User: The target is UPF0215 protein A3K78_06860, from Candidatus Bathyarchaeota.

Target sequence: MSLLSLVGVEDGSFEAFKPGQSTLLCAVLMIGDRVETLRLGRITVDGRDAMDVLLSMLVNTRCDAVILGGVSFAGFNVVDPHRLSDELGVPVIVSSGDRPDSASVLNALKTHFSDWEDRWTPIARLGDVYSVTTKTGSPPVFFEVVKESKAWAESVLRSSSSLTRIPEPVRVAGIVARGLTRSA

Starting minibinder: MIEFNLGNEDAKELIDLLEELEEARKNGDDGDEERIKKIIARAAKLLSKAVKDSEDDDEAVEIIKDFMKKI

Folding the sequences together gives this model.
């Protein structure tokens, strides 16, 4: 069988409390340890454009799965993993280094956004949070998966986490997005 | 939306440069300013090369210009 082709997605750095600020969303396609495609799109901090930008970046991309480094990019610019999976026709894994705290997210949304319910709906749709140890001696990675099984997602996360506990496509996307946007 | 047409070797070099940049910024400014400038210049050259193959030049140029300002 061929190596898996995986898209990793992460966002860039931004400064708190600057309305209208933009940062970058990075999508990296990797086949095994090879970087095949690197795409960038500009997104609005706390905006509503990350979903459409990501779909535009991934149209015509053939891959075995998309791994998101979370669903709240650039603050609370939310990506819907179910819609992403439906539109692309592939599984979506949402991974994070910390267990998601949905209560804190909901509280922050209600406090700061009049459209909090629209932003919350895709987050609320995510199912069970699982964990997997991807690197011996490191903390587990937490994940949700759309359109595939828990066991399949564990296998993908383990096989794509070669240097750190973080899946390589997500690690690379983060290095690029943050490296290009971090202020000195 | 911008696609950078980097080959695997150039992509790996870019990633290494951006990781090195992160480490240099964490370690402070004890003569690292010249090293940081060299890293940014090299990474910008890789990105600029990749843009020449891109149809979306204006936005890509803006991203590179913003990155260059990080000195």
């Amino acid at each position: 069988m061929s190596l898996l082709s995986l898209v990793g997605v992460e966002d860039g750095s931004f400064e708190a409390f600057k309305p209208g600020q933009s940062t970058l969303l990075c999508a990296v396609l990797m086949i095994g340890d090879r970087v095949e495609t690197l795409r960038l799109g500009r997104i609005t901090v706390d905006g509503r454009d990350a979903m459409d930008v990501l779909l535009s970046m991934l149209v015509n991309t053939r891959c075995d799965a998309v791994i998101l480094g979370g669903v709240s990019f650039a603050g609370f610019n939310v990506v819907d993993p179910h819609r992403l999976s439906d539109e692309l026709g592939v599984p979506v894994i949402v991974s994070s280094g910390d267990r998601p705290d949905s209560a804190s997210v909901l509280n922050a949304l209600k406090t700061h956004f009049s459209d909090w319910e629209d932003r919350w709906t895709p987050i609320a749709r995510l199912g069970d949070v699982y964990s997997v140890t991807t690197k011996t001696g490191s903390p587990p990675v937490f994940f949700e998966v759309v359109k595939e099984s828990k066991a399949w997602a564990e296998s993908v996360l383990r096989s794509s986490s070669s240097l750190t506990r973080i899946p390589e496509p997500v690690r690379v996307a983060g290095i690029v997005a943050r490296g290009l946007t971090r202020s000195a | 939306m911008i696609e950078f047409n980097l080959g695997n070797e150039d992509a790996k070099e870019l990633i290494d440069l951006l990781e090195e940049l992160e480490e240099a910024r964490k370690n402070g400014d004890d003569g690292d300013e010249e090293r940081i400038k060299k890293i940014i210049a090299r990474a910008a050259k890789l990105l600029s090369k990749a843009v020449k193959d891109s149809e979306d030049d204006d936005e890509a140029v803006e991203i590179i210009k913003d990155f260059m300002k990080k000195i």

All structures and binding effects here are computed estimates, untested by experiment.

What happens with N8Q, E59D, I63V and F67A?

Expert: This candidate is predicted to impair binding greatly. In the binder's third helix, F67 rests against target L180, which alanine hardly reaches, and V63 keeps target L24 but lets go of L40. The lost hydrophobic contact is a plausible cause. Binder Q8 preserves asparagine's contacts with target R34 and the V35 backbone, while position 59 contributes little either way. The starting sequence remains the working design.

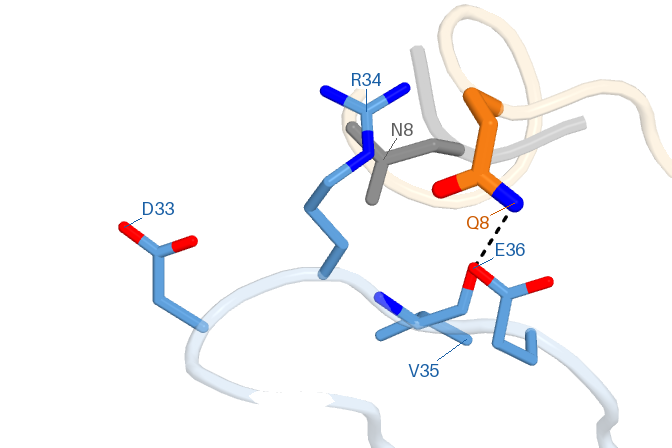
N8Q is shown near target R34 and V35, with the old side chain gray, the new one orange and target residues blue. Throughout, dashed lines are the polar contacts of just the one model drawn; the text counts only contacts that most of the models share.

User: How about E22I and M68E?

Expert: The pair is predicted to be helpful and becomes the working design. In the binder's first helix, E22 gives up a salt bridge to target R182, and isoleucine instead lies against target I175, R178 and G179. Glycine leaves a helix surface open, so a hydrophobic side chain may fit there better than a charge. Binder R25 also gains hydrogen bonds to the backbone of target G179 and T181. Position 68 makes no lasting target contact, making I22 the likelier contributor.

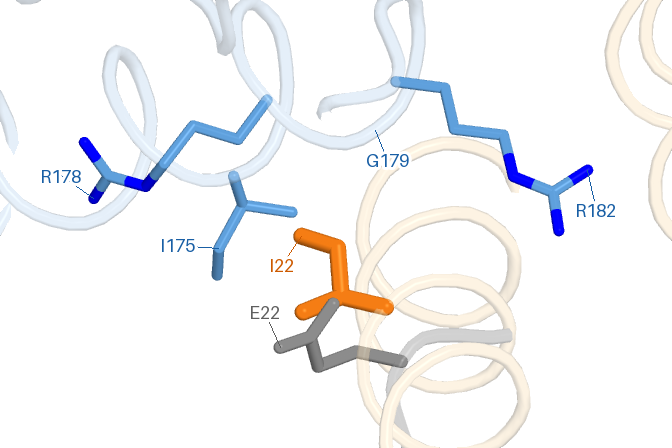
E22I is shown with target I175, R178, G179 and R182.

User: What do I15T, E19N, E62D and I63P do?

Expert: They are predicted to be very harmful, leaving no reliable binding arrangement. In the working design, binder I15 touches target V172 and I175, E19 pairs with target R171, and I63 meets target L24 and L40. Threonine offers less hydrophobic surface, asparagine lacks the charge, and proline can disrupt a helix. Any of these could matter, whereas binder E62 only grazes target R42.

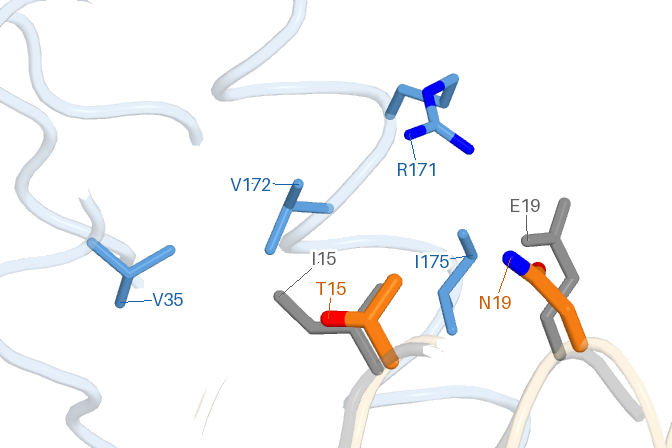
E19N and I15T are overlaid on the earlier design's pose near target R171, V172 and I175.

User: And I2N, L6I, L18W and R25Y?

Expert: Binding is predicted to be severely impaired, and the binder's placement becomes uncertain. Its L18 normally sits against target V176, G179 and L180, where tryptophan may be too bulky. Tyrosine may not reproduce binder R25's hydrogen bonds, and asparagine could weaken the strand where binder I2 pairs with the backbone of target L40. Binder L6 only brushes target L38. The effects cannot be separated.

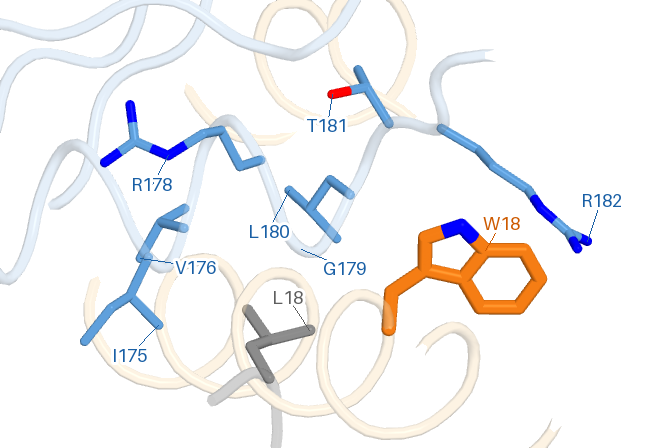
L18W is overlaid on the earlier design's pose beside target V176, G179 and L180.

User: What about N5K with R25V?

Expert: This combination is predicted to be harmless, with no clear gain, so the working design stays. Binder position 5 has no stable target contact with either residue. V25 loses arginine's hydrogen bonds to the target backbone but also removes a positive charge beside target R182, which binder L21 and F67 now contact. These changes may offset each other.

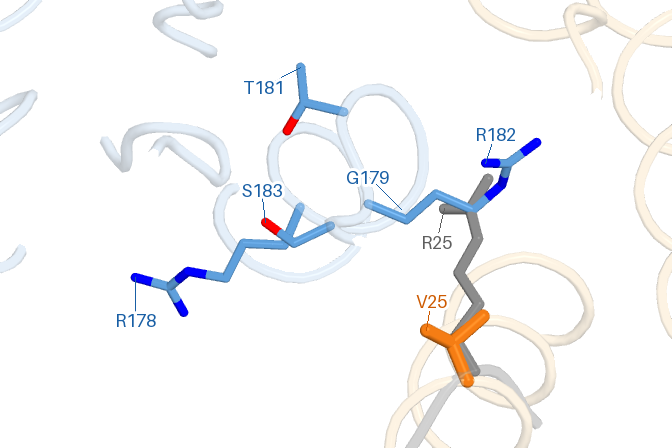
R25V is shown near target G179, T181, R182 and S183.

User: How do L18D and I63L fare?

Expert: They are predicted to impair binding and are not kept. The binder shifts, and its D18 leaves leucine's site at target V176, G179 and L180 to touch I175 and pair with R171. Binder E19 loses its own salt bridge to that arginine. L63 retains target L24 and L40 and adds R42, so placing a charge at the hydrophobic position 18 seems the likelier problem.

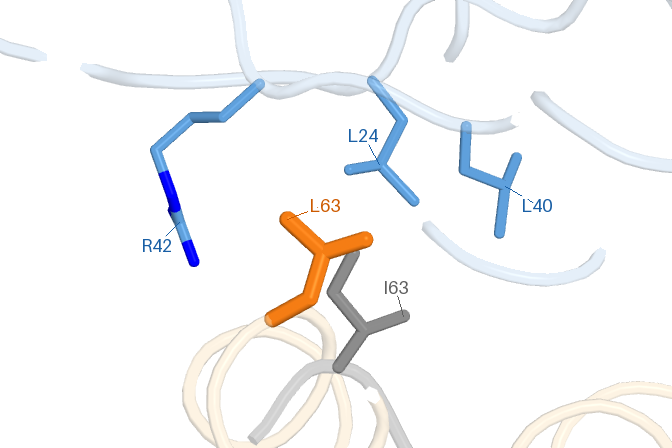
I63L is shown with target L24, L40 and R42.

User: What happens with L18Q and R25H?

Expert: The candidate is predicted to be strongly harmful. Binder Q18 touches target I175, V176 and G179 but loses L180, and H25 has no lasting target contact. As the binder moves, its A11 separates from target V35 and its I15 from target I175. Since the candidate with R25V tolerates losing that arginine, the polar side chain at 18 is the stronger suspect.

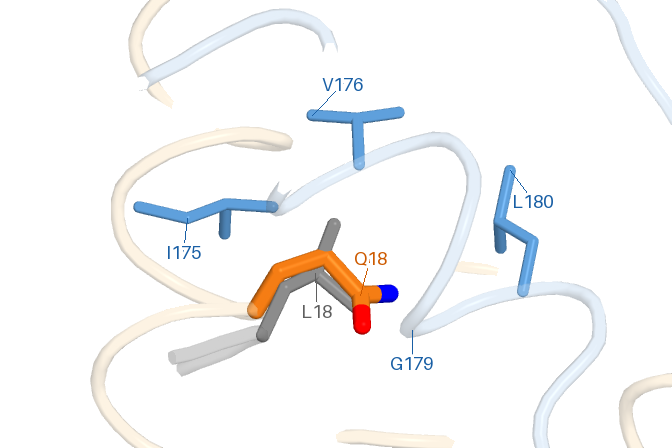
L18Q is shown with target I175, V176, G179 and L180.

User: And M1F, E3I, E19S and E59S?

Expert: These are predicted to be harmful. On the binder's strand, I3 still touches target T37 and R39 but cannot form glutamate's salt bridge with R39. Binder S19 likewise loses the bridge to target R171 and scarcely reaches I175. F1 keeps target M57 while trading R39 for S56, and position 59 makes no steady contact. The lost charge pairs offer a reasonable explanation.

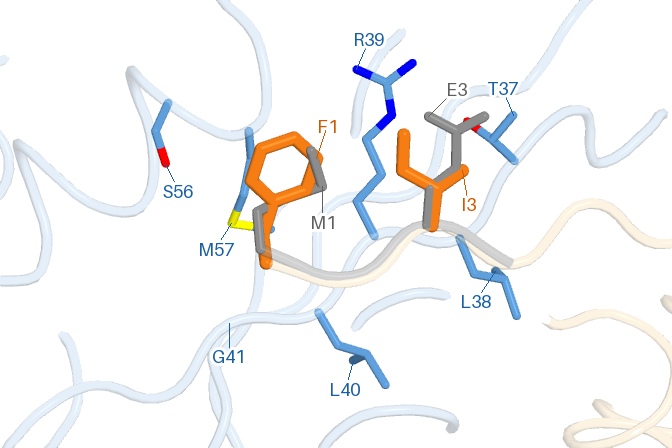
M1F and E3I are shown near target T37, R39, S56 and M57.

User: What about N5R, N8Q, L21Y and I63V?

Expert: Together they are predicted to improve binding, and all four enter the working design. Binder L21 only skims target G179, whereas tyrosine lies against G179 and R182 and hydrogen-bonds to the R182 backbone. Its combination of ring and hydroxyl plausibly suits this spot. Binder R5 gains contact with target T37, though it brings positive charge near R39. Q8 loosens contact with target R34, and V63 keeps L24 but loses L40, which binder I2 now rests against. No single replacement can be credited.

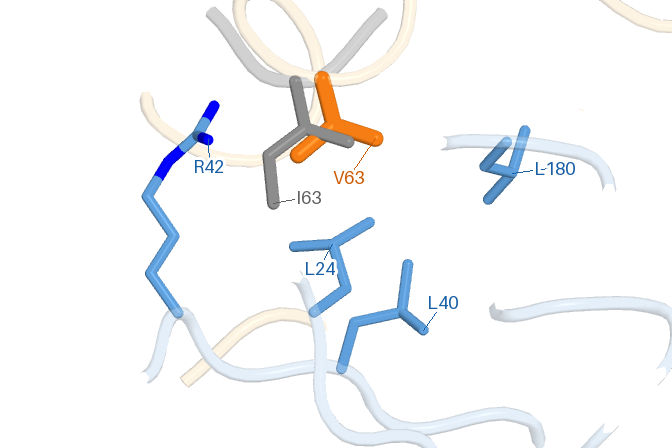
I63V is shown with target L24, L40, R42 and L180.

User: What do I36M and K69R do?

Expert: The pair is predicted to impair binding. These positions, in the binder's second and third helices, have no stable target contact before or after. Binder Y21 and R25 lose their hold on target R182, but the contacts do not explain how the replacements bring that about.

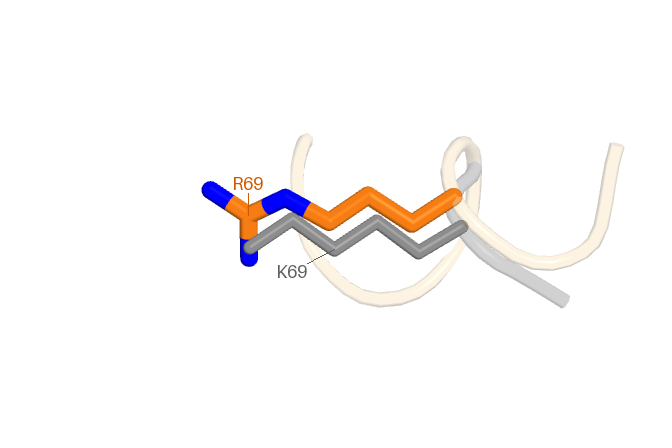
K69R is shown with no target residue close enough to be drawn.

User: How about R5N, A11I, E62Y and K70A?

Expert: This set is predicted to be harmful. Binder N5 loses target T37, and A70 gives up lysine's contact with target T181 and hardly reaches R182. Binder Y21 also detaches from R182. I11 still meets target V35, and Y62 makes fuller contact with target R42, but apparently neither makes up for the losses.

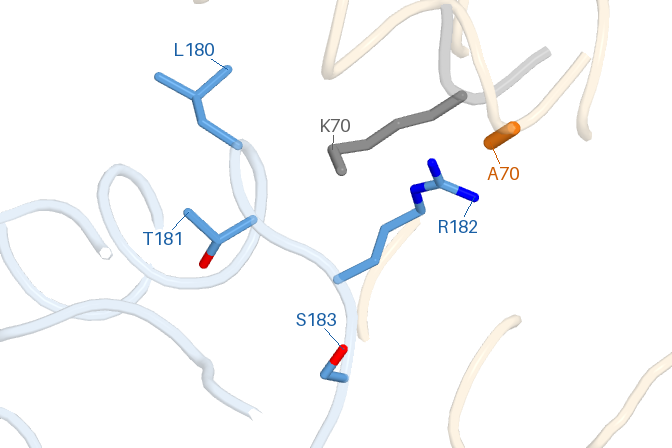
K70A is shown with target L180, T181, R182 and S183.

User: And R25V with F67A?

Expert: A large impairment of binding is predicted. Binder V25 maintains arginine's contacts with target R182 and A184, but A67 barely reaches target L180. Binder L47 now touches that leucine, seemingly a poor substitute for the ring. Given the earlier tolerance of R25V, F67A is the more probable cause.

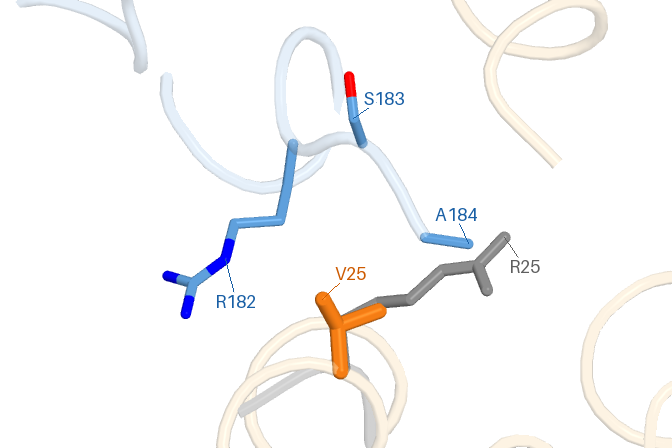
R25V is shown with target R182, S183 and A184.

User: What happens with F4H, A11S, L14R and L18T?

Expert: They are predicted to be highly harmful, and no dependable complex emerges. In the working design, binder F4 pairs with the backbone of target L38 and leans on L40. Binder A11 meets target V35, L14 grazes L38, and L18 covers V176 and G179. Each replacement makes this hydrophobic face more polar, which probably undermines the interface or the binder's own fold.

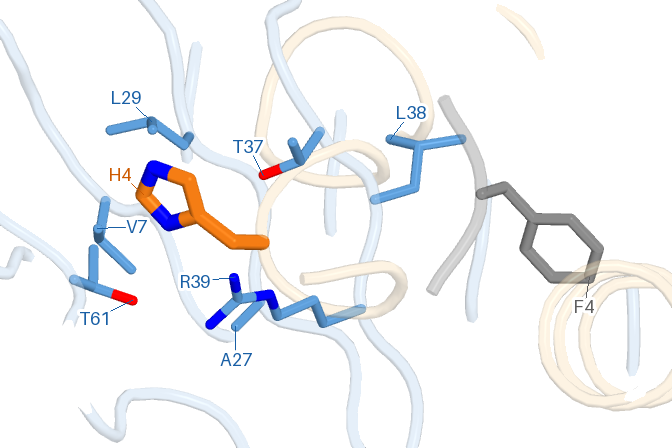
F4H is overlaid on the earlier design's pose near target T37, L38 and R39.

User: What about D30P and F67A?

Expert: Binding is predicted to be greatly impaired. Position 30, in a binder loop, makes no lasting target contact with either residue. A67 again largely loses target L180, while binder Y21 loses its hydrogen bond to target R182 and K70 leaves T181. The missing ring is the likely cause, although proline could also alter the loop.

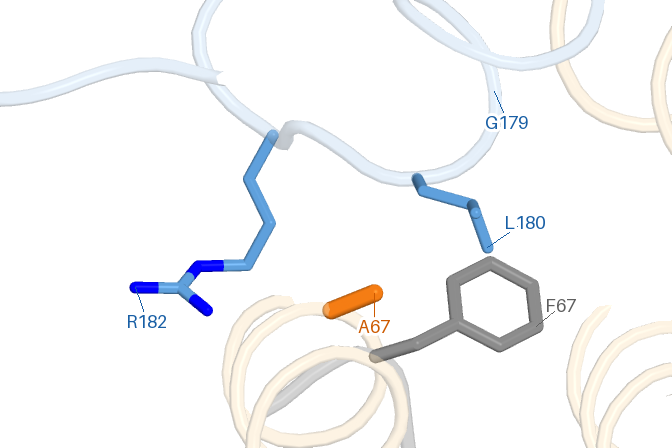
F67A is shown with target G179, L180 and R182.

User: How do L18N, I22L, R25I and V63M fare?

Expert: They are predicted to be very harmful, with no trustworthy placement on the target. The binder's I22 otherwise contacts target I175, R178 and G179, its R25 meets R182 and A184, and its V63 touches L24. Their replacements are all hydrophobic, whereas N18 brings a polar amide to the position facing target V176 and G179. That fits the other setbacks involving L18, though none changes it alone.

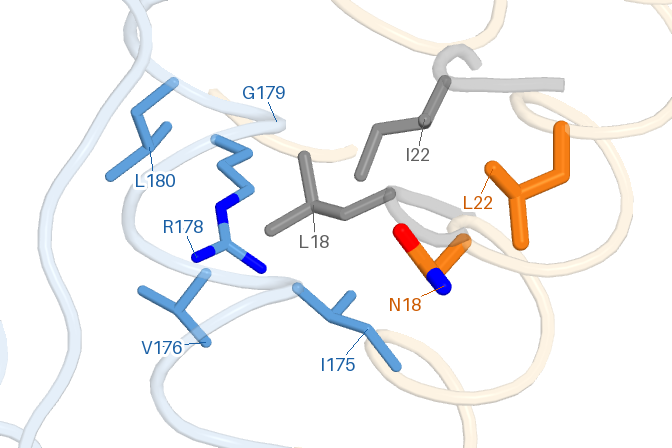
L18N and I22L are overlaid on the earlier design's pose near target I175, V176, R178 and G179.

User: And E33K with F67A?

Expert: This candidate is predicted to impair binding sharply. Position 33, in the binder's second helix, has no steady target contact with either charge. A67 only brushes target L180, and binder Y21 loses target R182. Binder L18 and L47 now touch L180, apparently without compensating. Large losses with such different partner replacements point to F67A.

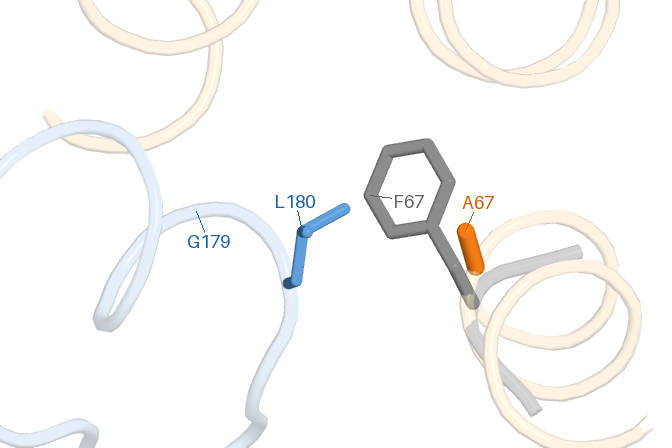
F67A is shown with target G179 and L180.

User: Which design is best overall, and what does this target want?

Expert: The working design carrying N5R, N8Q, L21Y, E22I, I63V and M68E is predicted to improve binding over the start, and its interface is modeled with confidence.

Final sequence: MIEFRLGQEDAKELIDLLEEYIEARKNGDDGDEERIKKIIARAAKLLSKAVKDSEDDDEAVEVIKDFEKKI

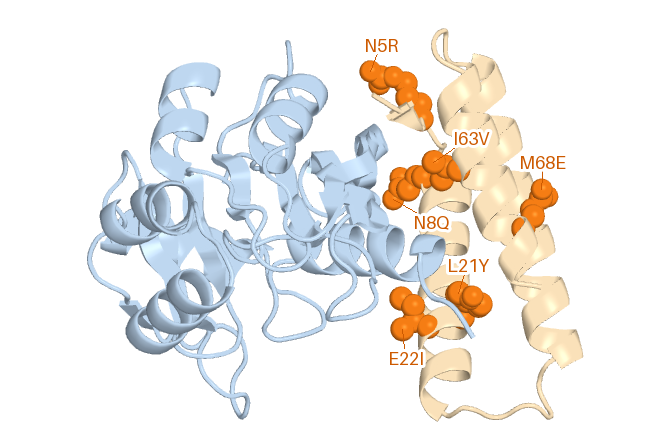
The whole final complex shows the target in pale blue, the binder in pale orange and side chains that differ from the start as orange spheres.

The predictions favor a binder strand whose I2 and F4 pair with the backbone of target L40 and L38, alongside a hydrophobic face covering the target helix from V172 to L180. That face uses binder I15, a leucine at 18, an isoleucine at 22 and a large hydrophobic side chain, phenylalanine, at 67. Small hydrophobic residues suffice at binder 11 and 63, facing target V35 and L24.

Around the edge, they favor acidic binder residues at 3, 19 and 66, opposite target R39, R171 and R42, with binder Y21 and K70 against target R182. Position 25 appears more forgiving.

They disfavor shrinking F67, placing polar or very bulky residues at 18, making the hydrophobic face polar, and removing the acids at 3 and 19 together. Because every candidate combines replacements, these preferences remain inferences, best supported at binder positions 18 and 67.